The starting design was an 87-residue helical minibinder, modelled against a Klebsiella protein of the alpha-L-rhamnosidase family, possibly a single domain of it.

Target sequence: MLSINYQTENIIVDHLPIMVCWSTNYPQKSFSIKVYKGAELVSLIAREGNNTIVTLDAISLQSFTSYTIEVLTHGDNGENNVFKNSFYDQ

Starting binder: MSEAEREFISRLLAMLPEEERKRQREIVKRSSADEALKAVLRVLLKNKSPEEVHRELRERMRKAGAKNGIQRQIGIKQKMENIAKQQ

Computed backbone of the complex, before any changes:
Amino acid sequence: MLSINYQTENIIVDHLPIMVCWSTNYPQKSFSIKVYKGAELVSLIAREGNNTIVTLDAISLQSFTSYTIEVLTHGDNGENNVFKNSFYDQ
Amino acid sequence: MSEAEREFISRLLAMLPEEERKRQREIVKRSSADEALKAVLRVLLKNKSPEEVHRELRERMRKAGAKNGIQRQIGIKQKMENIAKQQ
């Protein structure tokens, strides 16, 4: 089962670190975070666990560039969510 | 808990009245970042909407030197909304 959450607010960042957080309505077993520049995957974090906050500290961002971030979560019973956000590095 | 996470949770704690801040600070000491963030947000959202809490957070960040519109947290408003629905 796939549920997509999309934030319409434009987020502007100006330096690292950046924190990413989310919520699930089921016990989370794993997650991944993908950061895209257009169609190019520029960062991937994936791990098991119930963490719902992660700090991005090692990603290389270009000034004046927009990015898409996707958080995919998985549970034990086929549950999953996709959370999408856009941000702009000033 | 990273330093960035600790700093952010501390900023949220400052939004609480003094007595509640002291109680939540003790909880945060023994908590993961996930547990601490959820606990503090639950208290903040008890009597305020996600929009109000988010607005107050951004105002505090602006007063602390962040430029208007600059954020270092992605997904926090969505998390506030989800927590508020569960209460």
């Amino acid at each position: 089962m796939l549920s997509i959450n999309y934030q319409t607010e434009n987020i502007i960042v100006d330096h690292l670190p950046i924190m990413v957080c989310w919520s699930t309505n089921y016990p989370q077993k794993s997650f991944s975070i993908k950061v895209y520049k257009g169609a190019e995957l520029v960062s991937l974090i994936a791990r098991e666990g119930n963490n719902t906050i992660v700090t991005l500290d090692a990603i290389s961002l270009q000034s004046f560039t927009s990015y898409t971030i996707e958080v995919l979560t998985h549970g034990d019973n086929g549950e999953n969510n996709v959370f999408k956000n856009s941000f702009y590095d000033q | 808990m990273s330093e960035a996470e600790r700093e952010f949770i501390s900023r949220l704690l400052a939004m609480l009245p003094e007595e509640e801040r002291k109680r939540q600070r003790e909880i945060v000491k023994r908590s993961s970042a996930d547990e601490a963030l959820k606990a503090v947000l639950r208290v903040l959202l008890k009597n305020k909407s996600p929009e109000e809490v988010h607005r107050e957070l951004r105002e505090r960040m602006r007063k602390a030197g962040a430029k208007n519109g600059i954020q270092r947290q992605i997904g926090i408003k969505q998390k506030m909304e989800n927590i508020a629905k569960q209460q």

The binder laid an extended loop along a target strand, with R72 and I74 pairing through their backbones with the target's M19 and C21. Its first helix covered M19 and reached T55, its third met T52, and its fifth ran past C21 to S23. All structures and effects on binding here were computed, not measured. Each variant was built on the best design so far, called the reference.

## Variant 1: E5A

Replacing E5 with alanine made the predicted hold on the target far looser. This first-helix glutamate had lain against the target's M19 and hydrogen-bonded to T55. Alanine has no side-chain group for that bond, and the variant could not be placed reliably.

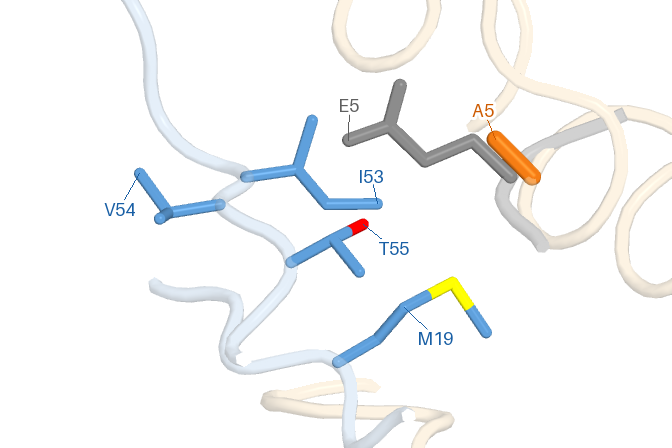
E5A laid onto the earlier pose near M19 and T55, with the old side chain gray, the new one orange and target residues blue. These views use one predicted model apiece and draw its polar contacts as dashes; only those that persist from model to model count as bonds in the text.

## Variant 2: R58Y

R58Y gave essentially no change in predicted affinity. The arginine, in the fourth helix, had only grazed the target's E9, and tyrosine made no consistent contact, suggesting a peripheral position. The reference stayed.

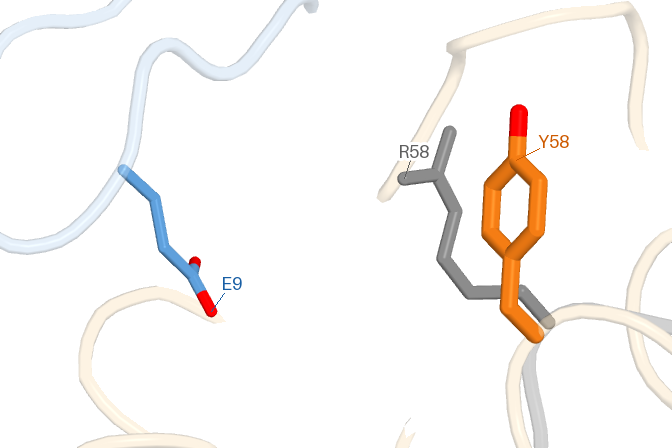
R58Y with the target's E9.

## Variant 3: Q73V

In the Q73V variant, the modelled hold was stronger. Both side chains rested against the target's M19, but valine is nonpolar and favors extended backbones, which probably suited this strand-pairing loop. The binder's A4 shifted from P17 to M19, and I74 lost contact with V20. This became the reference.

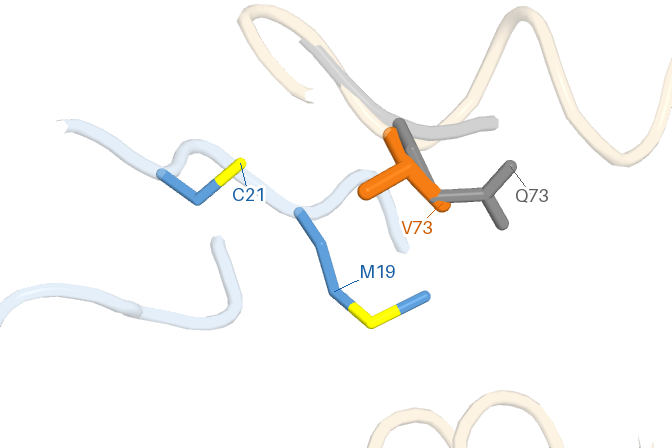
Q73V with the target's M19 and C21.

## Variant 4: F8V and R72K

Together, F8V and R72K loosened the predicted hold. Valine kept the phenylalanine's contact with the target's M19. The arginine had touched V13, H15 and I18 and hydrogen-bonded to H15 and the P17 and M19 backbones, whereas lysine only brushed I18 and M19. That lost network is a plausible cause, though the smaller side chain at position 8 may have contributed.

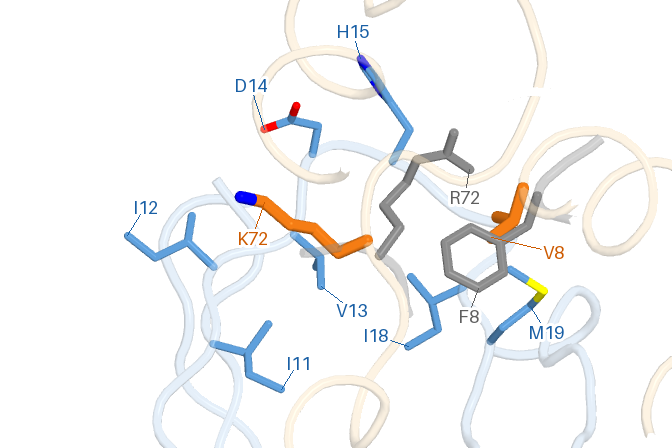
R72K and F8V with target residues including H15, I18 and M19.

## Variant 5: E5L

E5L brought a large loss in predicted affinity. Leucine preserved the reference's contacts with the target's M19 and I53 but lost the hydrogen bonds to the side chain and backbone of T55. Nonpolar bulk was apparently no substitute for the carboxylate.

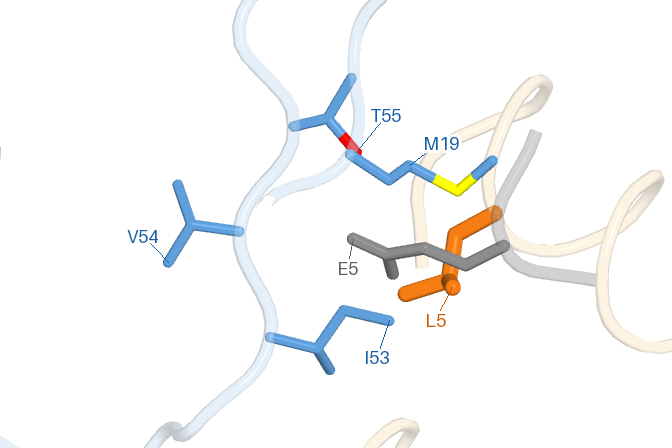
E5L with the target's M19, I53 and T55.

## Variant 6: E5R and D34E

With E5R and D34E, the modelled hold was much weaker, and no dependable pose emerged. Arginine reversed the charge facing the target's T55, while glutamate lengthened a third-helix side chain at a position that had hydrogen-bonded to T52 and I53. Either could have disturbed the fit.

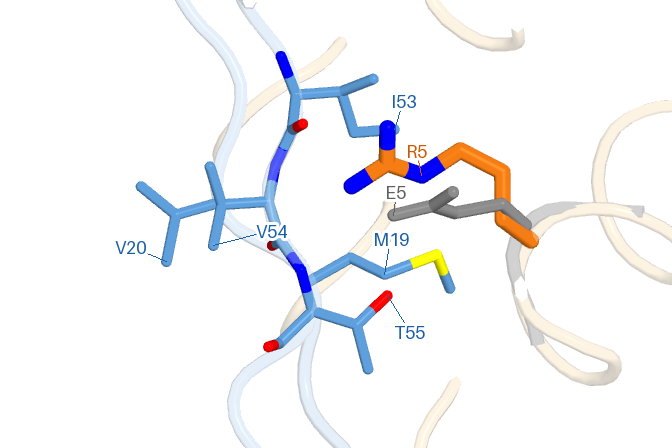
E5R laid onto the earlier pose near the target's M19, I53 and T55.

## Variant 7: E5A

E5A, now on the V73 background, loosened the predicted hold. Alanine scarcely reached the target's M19 and gave up I53 and both bonds to T55, again pointing to the glutamate as an anchor.

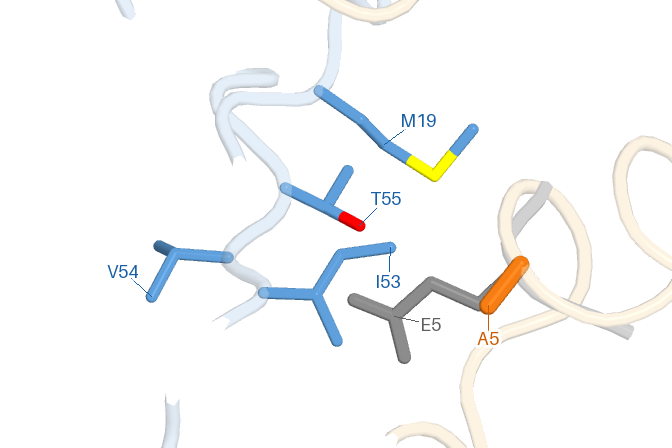
E5A with the target's M19, I53 and T55.

## Variant 8: K77Y

K77Y produced a large drop in predicted affinity. This fifth-helix lysine had only skimmed the target's Q7 and E9. Tyrosine found no stable partner, and the binder's Q78 lost its contact with Q7. Removing a positive charge near E9 may have mattered, but these contacts hardly explain so large an effect.

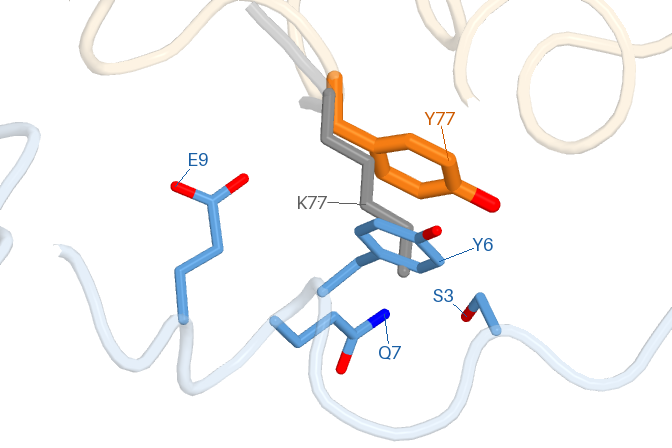
K77Y with the target's S3, Y6, Q7 and E9.

## Variant 9: D34S and N82A

With D34S and N82A, the modelled hold was stronger. Serine kept the contact with the target's N51 and the bond to the T52 backbone, while giving up those to the I53 backbone and T52 side chain. Alanine largely withdrew from S23, and the binder's K79 gained contact with W22.

Smaller side chains may have let the helices settle better, and alanine favors helix, but neither replacement was tested alone. Both joined V73 in the new reference.

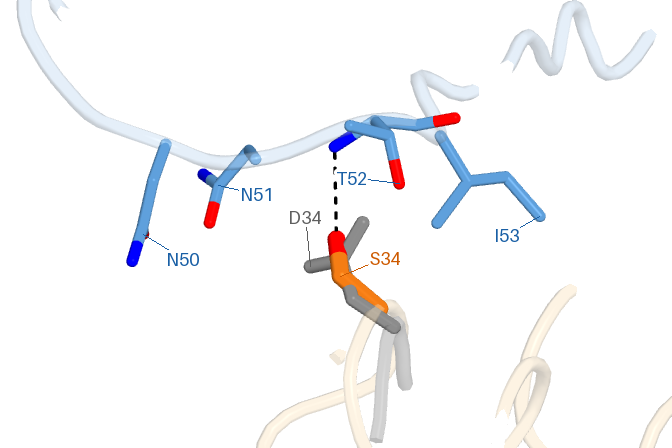
D34S with the target's N50, N51, T52 and I53.

## Variant 10: S34R and I76M

S34R with I76M left the predicted hold far looser and the binder's placement uncertain. Serine had sat against the target's N51 and T52, and isoleucine against C21. Arginine may have crowded the first site, or flexible methionine may have fitted the second poorly.

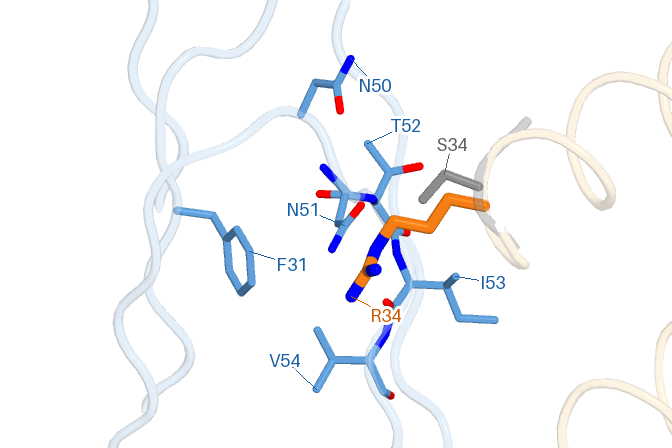
S34R laid onto the earlier pose near the target's N51, T52 and I53.

## Variant 11: A66Y

A66Y caused a large loss in predicted affinity, with no reliable pose. This loop alanine had made no lasting target contact, so the contacts offer no explanation. The ring may have disturbed the binder's own structure.

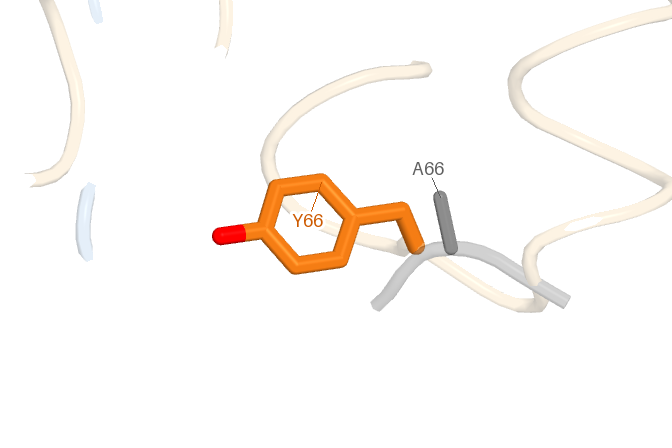
A66Y laid onto the earlier pose, with no target residue close enough to be drawn.

## Variant 12: K79L

In the K79L variant, the modelled hold was weaker. From the fifth helix, lysine had lain along the target's C21 and W22 and hydrogen-bonded to T52 and the W22 backbone. Leucine kept only C21, suggesting that the position needed both reach and a polar tip.

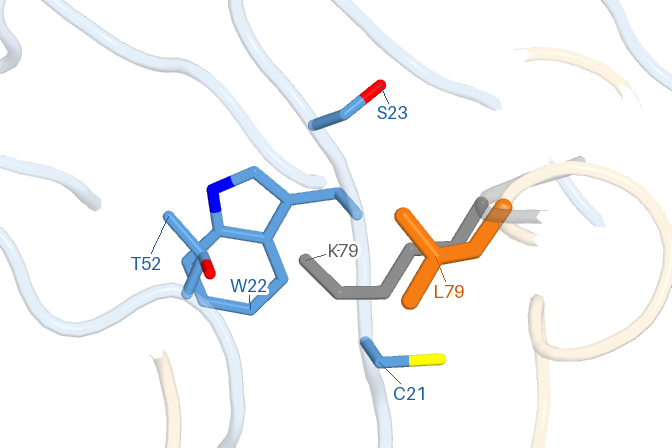
K79L with the target's C21, W22, S23 and T52.

## Variant 13: E5D and I74F

Combining E5D and I74F made the predicted hold far looser, and the pose was unresolved. Aspartate kept the charge but may have been too short to reach the target's T55. The isoleucine had nestled among I11, I18, I69, N85 and F87, where a rigid ring might not fit. The two effects could not be separated.

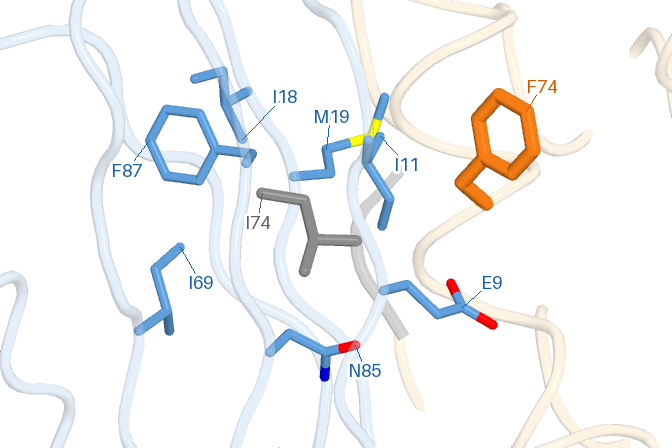
I74F laid onto the earlier pose among the target's I11, I18, I69, N85 and F87.

## Variant 14: A4M and L37N

A4M with L37N gave a large loss in predicted affinity and no trustworthy placement. Alanine had fitted against the target's P17 and M19, perhaps leaving little room for methionine. The third-helix leucine had only grazed C21 and I53, but a polar asparagine there could have unsettled the binder's own packing.

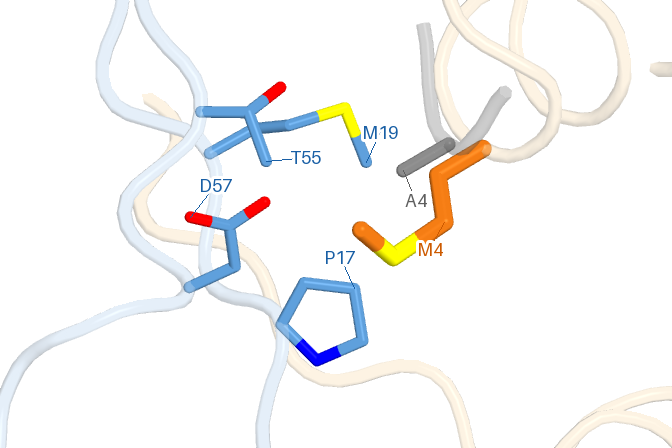
A4M laid onto the earlier pose near the target's P17 and M19.

## Variant 15: R72V and I74P

With R72V and I74P, the modelled hold was much weaker, and the binder lacked a convincing position. Both original residues had paired with the target's backbone. Proline has no amide hydrogen to donate, so it probably disrupted that pairing, while valine may have lost the arginine's contact with H15.

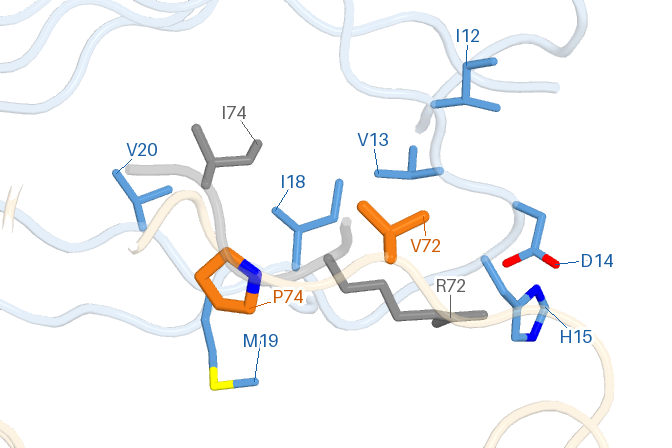
I74P and R72V laid onto the earlier pose near the target's H15, I18 and M19.

## Variant 16: Q71R and I76V

Q71R with I76V loosened the predicted hold. Glutamine had rested against the target's I11 and I12, whereas arginine made no persistent contact. Valine, one carbon smaller than isoleucine, only just reached C21. Either loss could have outweighed a new contact between the binder's L37 and the target's I53.

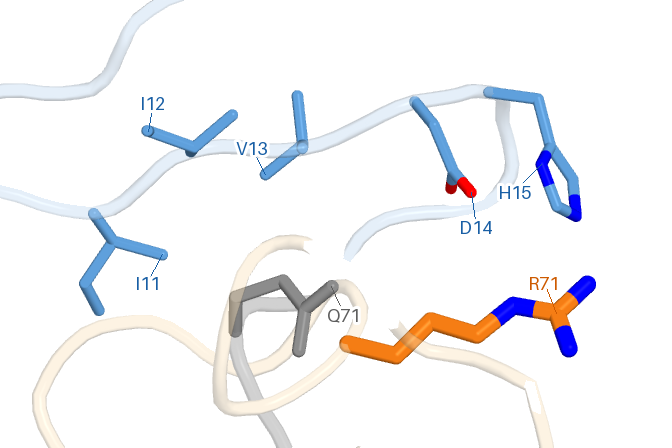
Q71R with the target's I11, I12 and neighboring residues.

## The final design

The best design overall was variant 9, carrying Q73V, D34S and N82A. Its interface was confidently modelled, and its predicted binding was far better than that of the start.

Final binder: MSEAEREFISRLLAMLPEEERKRQREIVKRSSASEALKAVLRVLLKNKSPEEVHRELRERMRKAGAKNGIQRVIGIKQKMEAIAKQQ

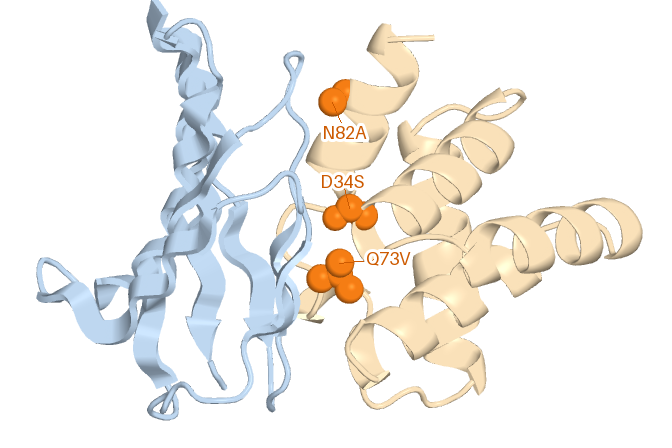
The whole final complex, with the target pale blue, the binder pale orange and the side chains that differ from the start as orange spheres.

## What this target wants

The predictions favored an extended binder loop paired with the target's M19 and C21 backbone, with valine at 73 against M19 and isoleucine at 74 in the largely hydrophobic patch around I11, I18, I69 and F87. On either side, they favored long polar anchors: glutamate at 5 bonding to T55, and lysine at 79 bonding to W22 and T52. Small residues at 34 and 82 were favored as a pair.

The case for keeping the binder's A4, F8, Q71, R72, I74 and I76 rested on their contacts and on double replacements, so it was less direct. The predictions argued against removing the polar anchors, against tyrosine at 66 or 77 and, more tentatively, against proline in the pairing loop or bulky side chains at 4 and 34.